# Editing a helical minibinder against a Sphingomonadaceae response regulator

The site on this Sphingomonadaceae response regulator posed a problem of mixed chemistry. A nonpolar patch of leucine, methionine and aromatic side chains lay among aspartates and glutamates, so a binder had to cover the patch while leaving the carboxylates either solvated or paired with polar partners.

Target sequence: MTNTRNILVVEDEPLIAMMLEDFIDMMGHRIGAAVGSVADALAEIQAQSFDLAILDLNLGKETSWPVADALQDRGIPFVLATGGNLQAPSERHAGARTLTKPYTYENVQASIDALAGV

Starting binder, 74 residues: PLSLAEEAAIDLAQSQALIAKFTRRFKRRVAGVKDGLLLRREERMFHYVLSLMHVSLRPHRERRARERRRRARQ

Here is the predicted structure of the unmutated complex.
Amino acid sequence: MTNTRNILVVEDEPLIAMMLEDFIDMMGHRIGAAVGSVADALAEIQAQSFDLAILDLNLGKETSWPVADALQDRGIPFVLATGGNLQAPSERHAGARTLTKPYTYENVQASIDALAGV
Amino acid sequence: PLSLAEEAAIDLAQSQALIAKFTRRFKRRVAGVKDGLLLRREERMFHYVLSLMHVSLRPHRERRARERRRRARQ
């Protein structure tokens, strides 16, 4: 049985996004989109289906909480990548799954496996 | 099941493949860049990301190798 997941990556540093793409490809998954802004992420969520998302909390001048809202509204599981403690803006995200940066092959793999129910 | 030596060889090969692919993609990304300040920024970020890839792969493999050696002794 194929376990290939279609993954959304939201990360504003291009080379970090590229590293994540390479990790995910090595794991046998597919990058449906890799985007660097809230606006682009929301557009991709409207345009296609994703099995899960990896969401960097801080995207330069903005946070990715509106993307988290959109993912939750659609029932798309996600992990929030953060450099420290998570300060959720509302109760709906108080229990959000997190990944502590920096990204490693292992913590990305563990997060994807957890989100995919494996 | 794979031996410890076979597992280590697979981990090393996987690590090398990821770094090689990332390096090729970086070279392609910057091939047309003419702005020297932009190129230096890209190169600094490239080396930072390489250090992340080395750290996330190398210490794990080294820890597992040390644990295997301790077990082999008894």

All structures and outcomes here were computed, and none was measured in an experiment.

The starting binder laid two helices across the site. Helix 1 ran along the target from P14 to M26, while helix 2 shared the target's L15 and M19 and reached across to its P102, T104 and E106. Each variant was made from the best design so far, called the reference, and compared with it. Edits always refer to binder residues.

## F22K+M45H+H60Q

In helix 1, F22 rested against the target's L15, M18 and M19. In helix 2, M45 met the target's E13 and L15, and H60 its E106. The variant scored far below the starting design and could not be placed reliably on the target. A lysine facing three nonpolar side chains was the likeliest problem, since burying a charge is costly, but the other edits may have contributed.

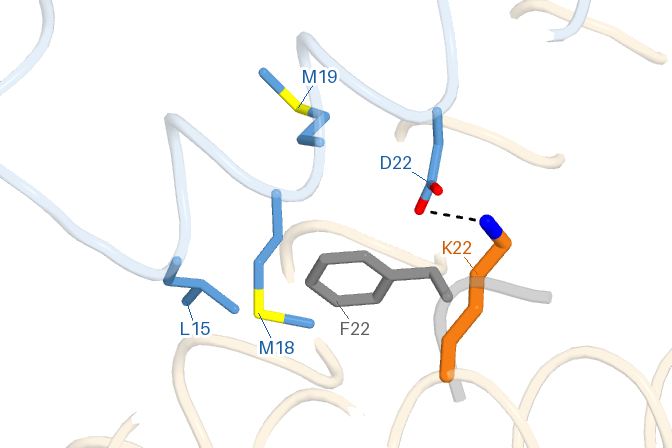
F22K near target L15, M18, M19 and D22, with the old side chain gray, the new one orange and the target's residues blue. Dashes in these pictures mark polar contacts in a single prediction; some don't hold up in repeat predictions, and the text doesn't count them.

## F46W+S56V

Both edits lay in helix 2, where F46 grazed the target's L15 and S56 sat against its T104. The pair was predicted to be strongly deleterious, and no dependable binding geometry emerged. A branched valine may have crowded a spot suited to serine, or the larger tryptophan may have fitted poorly.

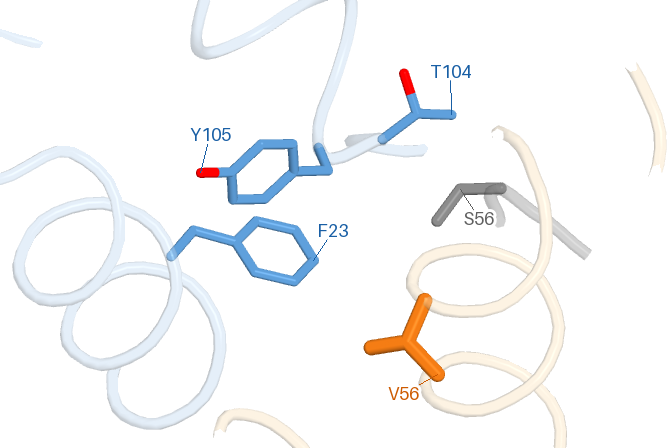
S56V laid onto the reference pose, with target F23, T104 and Y105.

## K21Y+F46Y

K21 in helix 1 formed salt bridges with the target's D22 and D25, whereas F46 only brushed its L15. With tyrosine at both positions, the design scored far below the reference, and its placement became uncertain. Lost charge pairing and the need to accommodate new phenol groups were both plausible costs, but could not be separated.

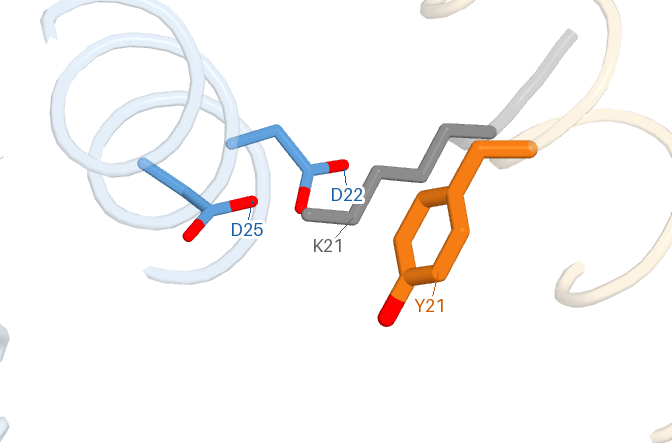
K21Y superimposed on the reference pose beside target D22 and D25.

## K21S+M45R

This variant replaced the lysine paired with the target's D22 and D25, along with the methionine covering its E13 and L15. It scored below the reference. S21 made no lasting contact, and R45 only skimmed the target's L15. The binder's L18 also lost the target's F23, and R25 lost its hydrogen bond to the backbone of target M18, suggesting that the edits had loosened the seating of helix 1.

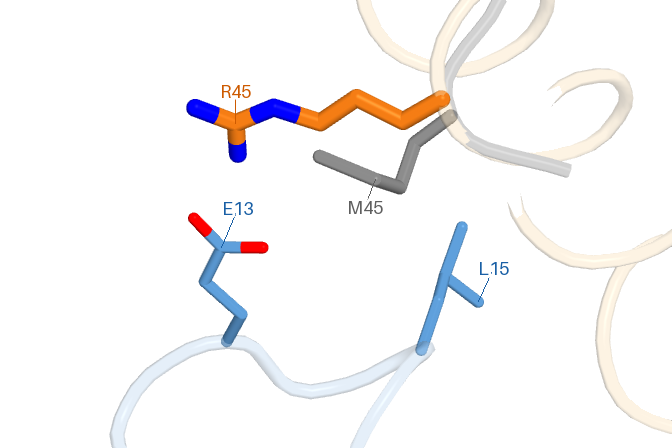
M45R beside target E13 and L15.

## F22T+R25Q

F22 covered the target's L15, M18 and M19. One turn along, R25 lay against the target's M18, hydrogen-bonded to its backbone and paired with the acids E21 and D22. The prediction was strongly deleterious, with no well-defined complex. Threonine offers much less nonpolar surface than phenylalanine, and glutamine cannot form salt bridges, so either edit could have removed an anchor.

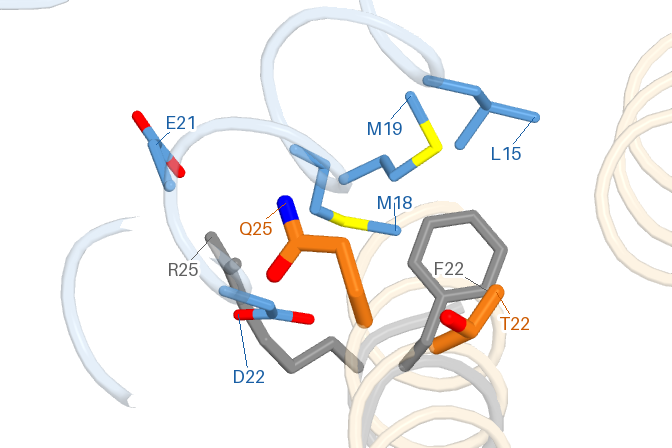
R25Q and F22T laid onto the reference pose, with target L15, M18, M19, E21 and D22.

## L18I+R25W+V49W

L18 in helix 1 nestled among the target's D22, F23, M26 and Y105, and R25 engaged its M18, E21 and D22. V49 in helix 2 sat on the target's L15 and M19. The combination scored far below the reference and had no trustworthy pose. I suspected too much bulk at position 49 and the loss of charge at 25, though neither was tested alone.

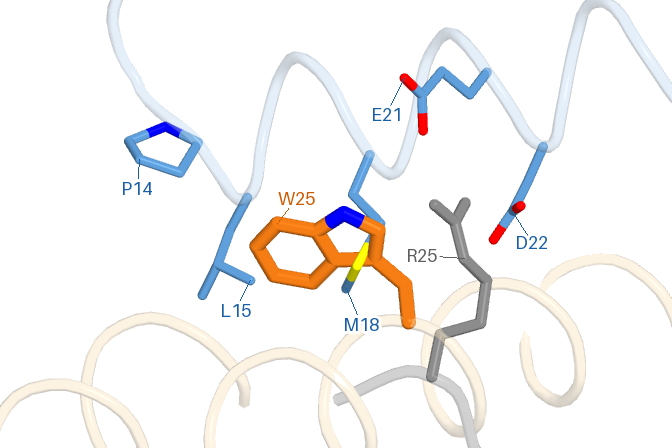
R25W overlaid on the reference pose, with target P14, L15, M18, E21 and D22.

## Q14R+K27R

Of these two helix 1 residues, Q14 touched the target's M26 and K27 had no regular partner on the target. The edits were predicted to be beneficial, and both were carried into the new reference. R14 lay against the target's Y105 as well as M26, while R27 stayed out of contact. On helix 2, Y48 gained packing against the target's I16. Arginine's reach and its flat cationic group suit an aromatic neighbour, which made Q14R the more likely contributor.

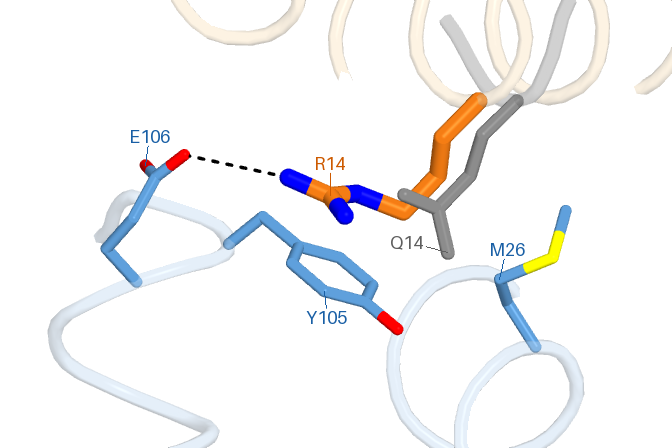
Q14R with target M26, Y105 and E106.

## L18A+H47R

L18 filled the space beside the target's D22, F23, M26 and Y105, while H47 in helix 2 had no persistent contact. The variant scored far below the new reference. A18 retained only the target's M26, and the binder's R14 and Y48 lost Y105 and I16, respectively. Meanwhile, S56 gained packing and a backbone hydrogen bond at the target's Y105, and L57 reached its M26. In this background, those gains apparently did not make up for the lost packing.

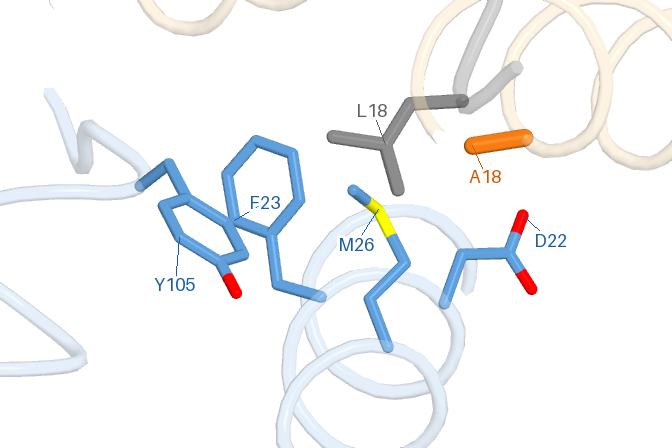
L18A among target D22, F23, M26 and Y105.

## R14E+L18A

R14 and L18, a turn apart, shared the target's M26 and Y105, with L18 also meeting its D22 and F23. Changing them together was predicted to be strongly deleterious. E14 had no stable contact, A18 touched only the target's M26, and Y48 left its I16, although S56 again bonded to the backbone of target Y105. Glutamate seemed a poor match for an acidic surface, but its effect was confounded with that of the alanine.

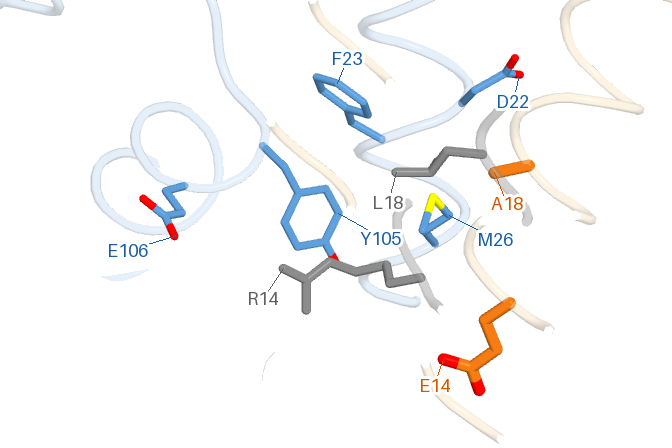
L18A and R14E with target D22, F23, M26, Y105 and E106.

## L18A+R69E

Here the leucine contacting the target's D22, F23, M26 and Y105 was shortened alongside a charge reversal at R69, off the interface late in helix 2. The result scored far below the reference. A18 kept just the target's M26, and S56 gained the bond to its Y105 backbone, but R14 lost target Y105 and Y48 lost target I16. This recurring pattern pointed to L18A as the source of the rearrangement.

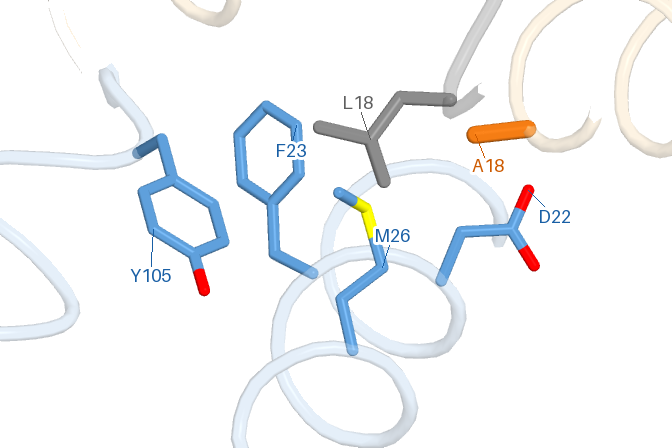
L18A facing target D22, F23, M26 and Y105.

## R14E+L18A+R68Y

R68 in helix 2 had no consistent target contact, whereas R14 and L18 both leaned on the target's M26 and Y105. This set also scored far below the reference. E14 grazed the target's M26 and A18 rested on it. The binder's S56 bonded to the backbone of target Y105 and L57 packed against that tyrosine, while Y48 lost target I16. Y68 stayed clear of the target and offered no evident compensation.

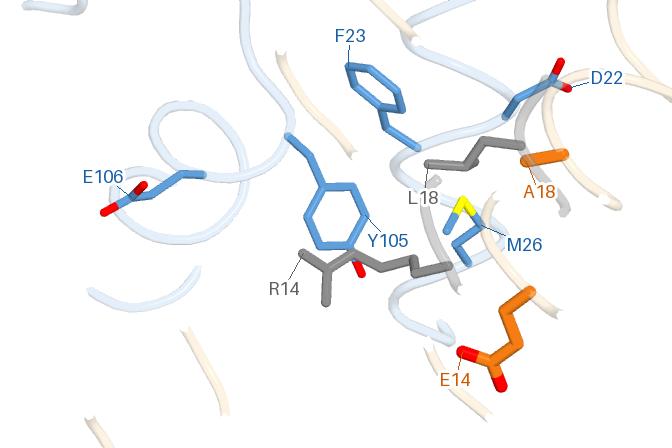
L18A and R14E beside target D22, F23, M26, Y105 and E106.

## R14E+L18A+R44E

The same two residues over the target's M26 and Y105 were changed along with R44, a helix 2 residue without a steady partner. Again the prediction was strongly deleterious. Neither glutamate engaged the target, A18 held only its M26, and Y48 lost its I16. S56 made the bond to the target's Y105 backbone, and L57 reached its F23 and M26. Extra helix 2 contacts were evidently not enough, and the added negative charge may have been unwelcome near the target's acids.

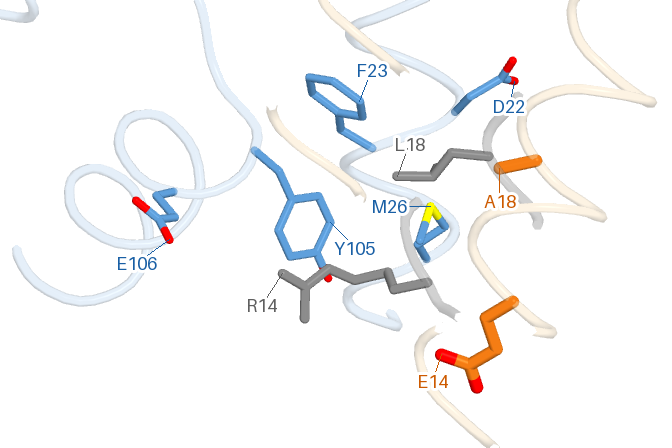
L18A and R14E shown against target D22, F23, M26, Y105 and E106.

## R25N+R29V

R25 lay across the target's M18 and paired with its E21 and D22, while R29, a turn further along helix 1, touched its P14. Replacing both gave a variant that scored far below the reference and lacked a reliable docking arrangement. Asparagine has neither the reach nor the charge of arginine, so lost salt bridges were a reasonable explanation, possibly compounded by the shorter side chain at 29.

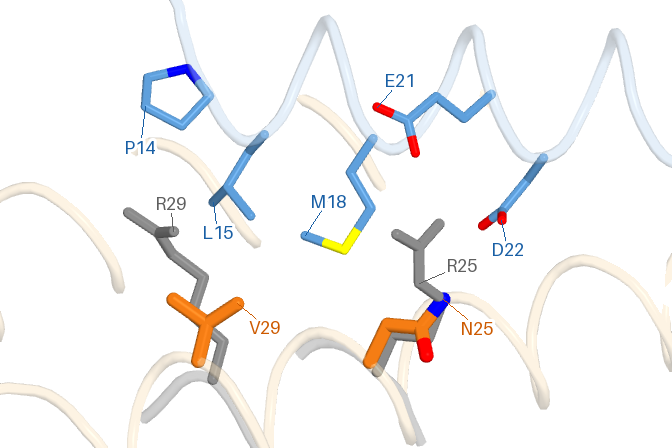
R25N and R29V with target P14, L15, M18, E21 and D22.

## R27K+H60R

Neither R27 in helix 1 nor H60 in helix 2 held a steady target contact in this reference. The pair was predicted to be neutral and was not carried forward. K27 remained unengaged, and R60 only brushed the target's E106, without forming a salt bridge. Tolerance of lysine at 27 supported the idea that the earlier gain had come mainly from Q14R.

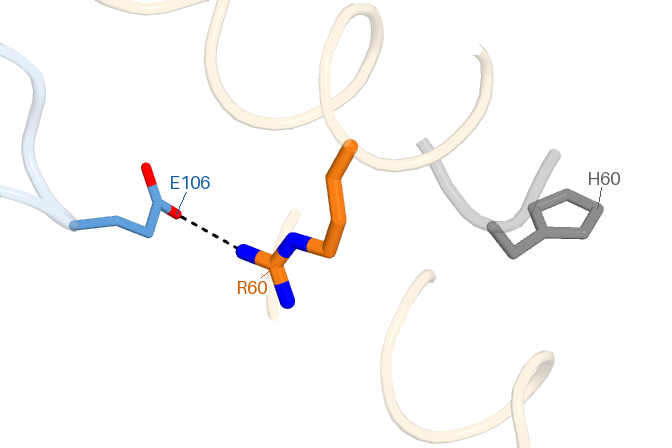
H60R near target E106, with the old binder laid onto the new pose.

## L18A+K21Q+P59E

L18 contacted the target's D22, F23, M26 and Y105, and K21 paired with its D22 and D25. P59 lay within helix 2, with no regular target contact. The variant scored above the reference and replaced it, carrying all three edits forward.

A18 touched only the target's M26, Q21 barely reached its D22, and E59 made no lasting contact. The binder's R14 exchanged packing on target Y105 for a hydrogen bond to the backbone of target M26. S56 bonded to the target's Y105 backbone, L57 gained its F23, and Y48 lost its I16.

Similar helix 2 contacts had appeared in the unfavorable L18A variants, so they did not explain the reversal. Proline lacks a backbone NH and tends to distort helices, and its removal may have let helix 2 settle more comfortably beside the smaller A18. K21Q could also have mattered, so the credit belonged to the combination.

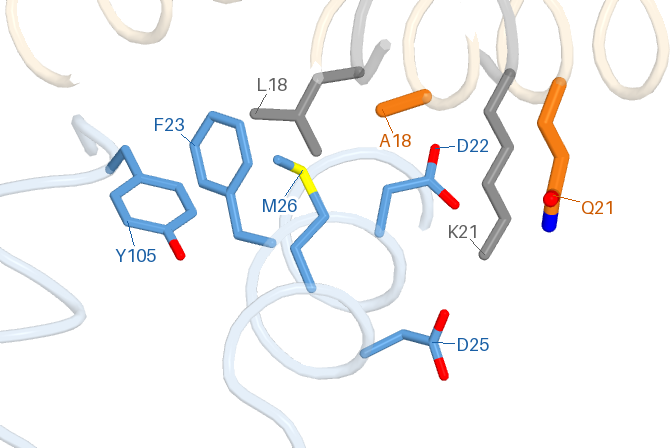
L18A and K21Q with target D22, F23, D25, M26 and Y105.

## M45R+L52V+R69E

Along helix 2, M45 lay on the target's E13 and L15, L52 spanned its M19 and P102, and R69 was out of contact. These edits were predicted to be deleterious. R45 formed a salt bridge with the target's E13 but no longer covered its L15, and V52 kept its M19 but lost P102. The binder's H60 gained a hydrogen bond to target E106. The new polar interactions probably repaid less than the lost nonpolar packing had cost.

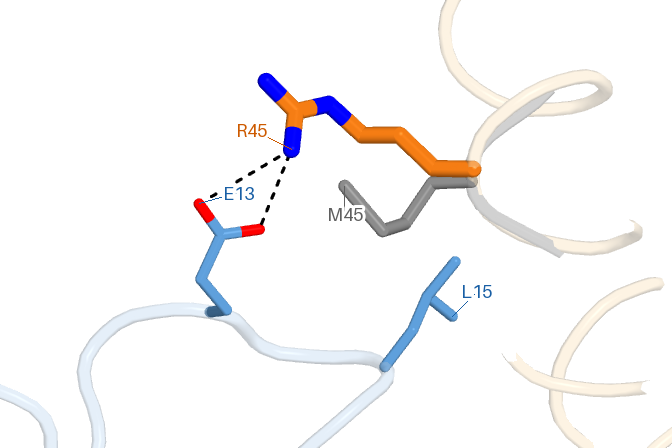
M45R next to target E13 and L15.

## R25L+S56Y

R25 still rested on the target's M18 and paired with its E21 and D22. S56 sat against the target's T104 and bonded to the backbone of its Y105. The variant scored far below the reference, with no convincing placement on the target. Leucine could not pair with the acids, and tyrosine was probably too large for such a close approach to the backbone. Either change might have been enough.

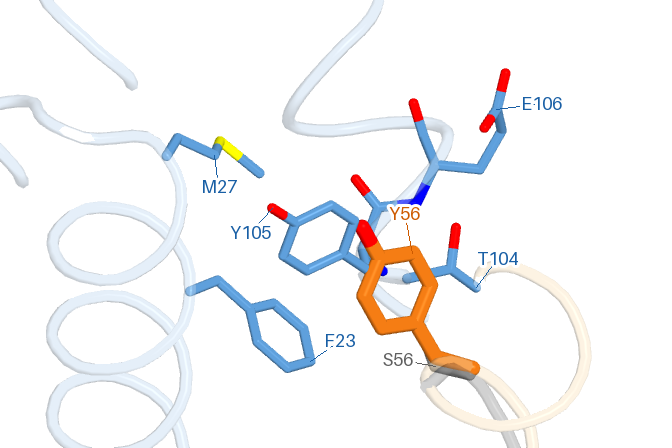
S56Y laid onto the reference pose, with target F23, M27, T104, Y105 and E106.

## The final design: Q14R+L18A+K21Q+K27R+P59E

The best design combined Q14R+K27R with L18A+K21Q+P59E. It scored far above the start, and its interface was predicted with confidence.

Final binder sequence: PLSLAEEAAIDLARSQAAIAQFTRRFRRRVAGVKDGLLLRREERMFHYVLSLMHVSLREHRERRARERRRRARQ

In this model, the binder's L57 lay against the target's F23, M26 and Y105, all of which L18 had originally touched. Further along helix 2, H60 met the target's Y105 and R63 formed a salt bridge with its E106.

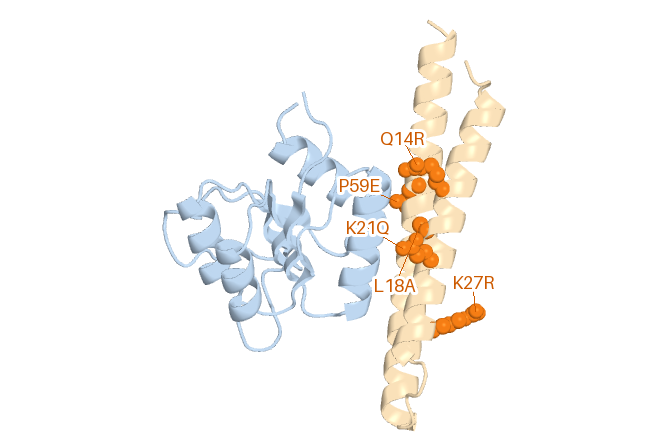
The whole final complex, with the target pale blue, the binder pale orange and the side chains that differ from the start shown as orange spheres.

## What the target wanted from a binder

The predictions favored a nonpolar face over the target's L15, M18, M19 and F23, supplied by the binder's F22, F26, M45, V49, L52, M53 and L57. Around that face, they favored arginine at 25 to cover the target's M18 and pair with its E21 and D22, a small hydrogen-bonding serine at 56 beside its T104 and Y105, and probably arginine at 14 near its M26. Every variant that replaced F22, R25 or S56 lost a reliable pose, although each also carried other edits. The salt bridges from binder position 21, by contrast, were dispensable in the final combination.

The predictions argued against polar or charged replacements at 22 and 45, extra bulk at 49 and 56, and neutral residues at 25, with weaker evidence against glutamate at 14 or a shorter side chain at 52. Position 18 depended on its context. Alanine was favored there only alongside K21Q+P59E, in a design where helix 2 covered much of the surface that the leucine had given up.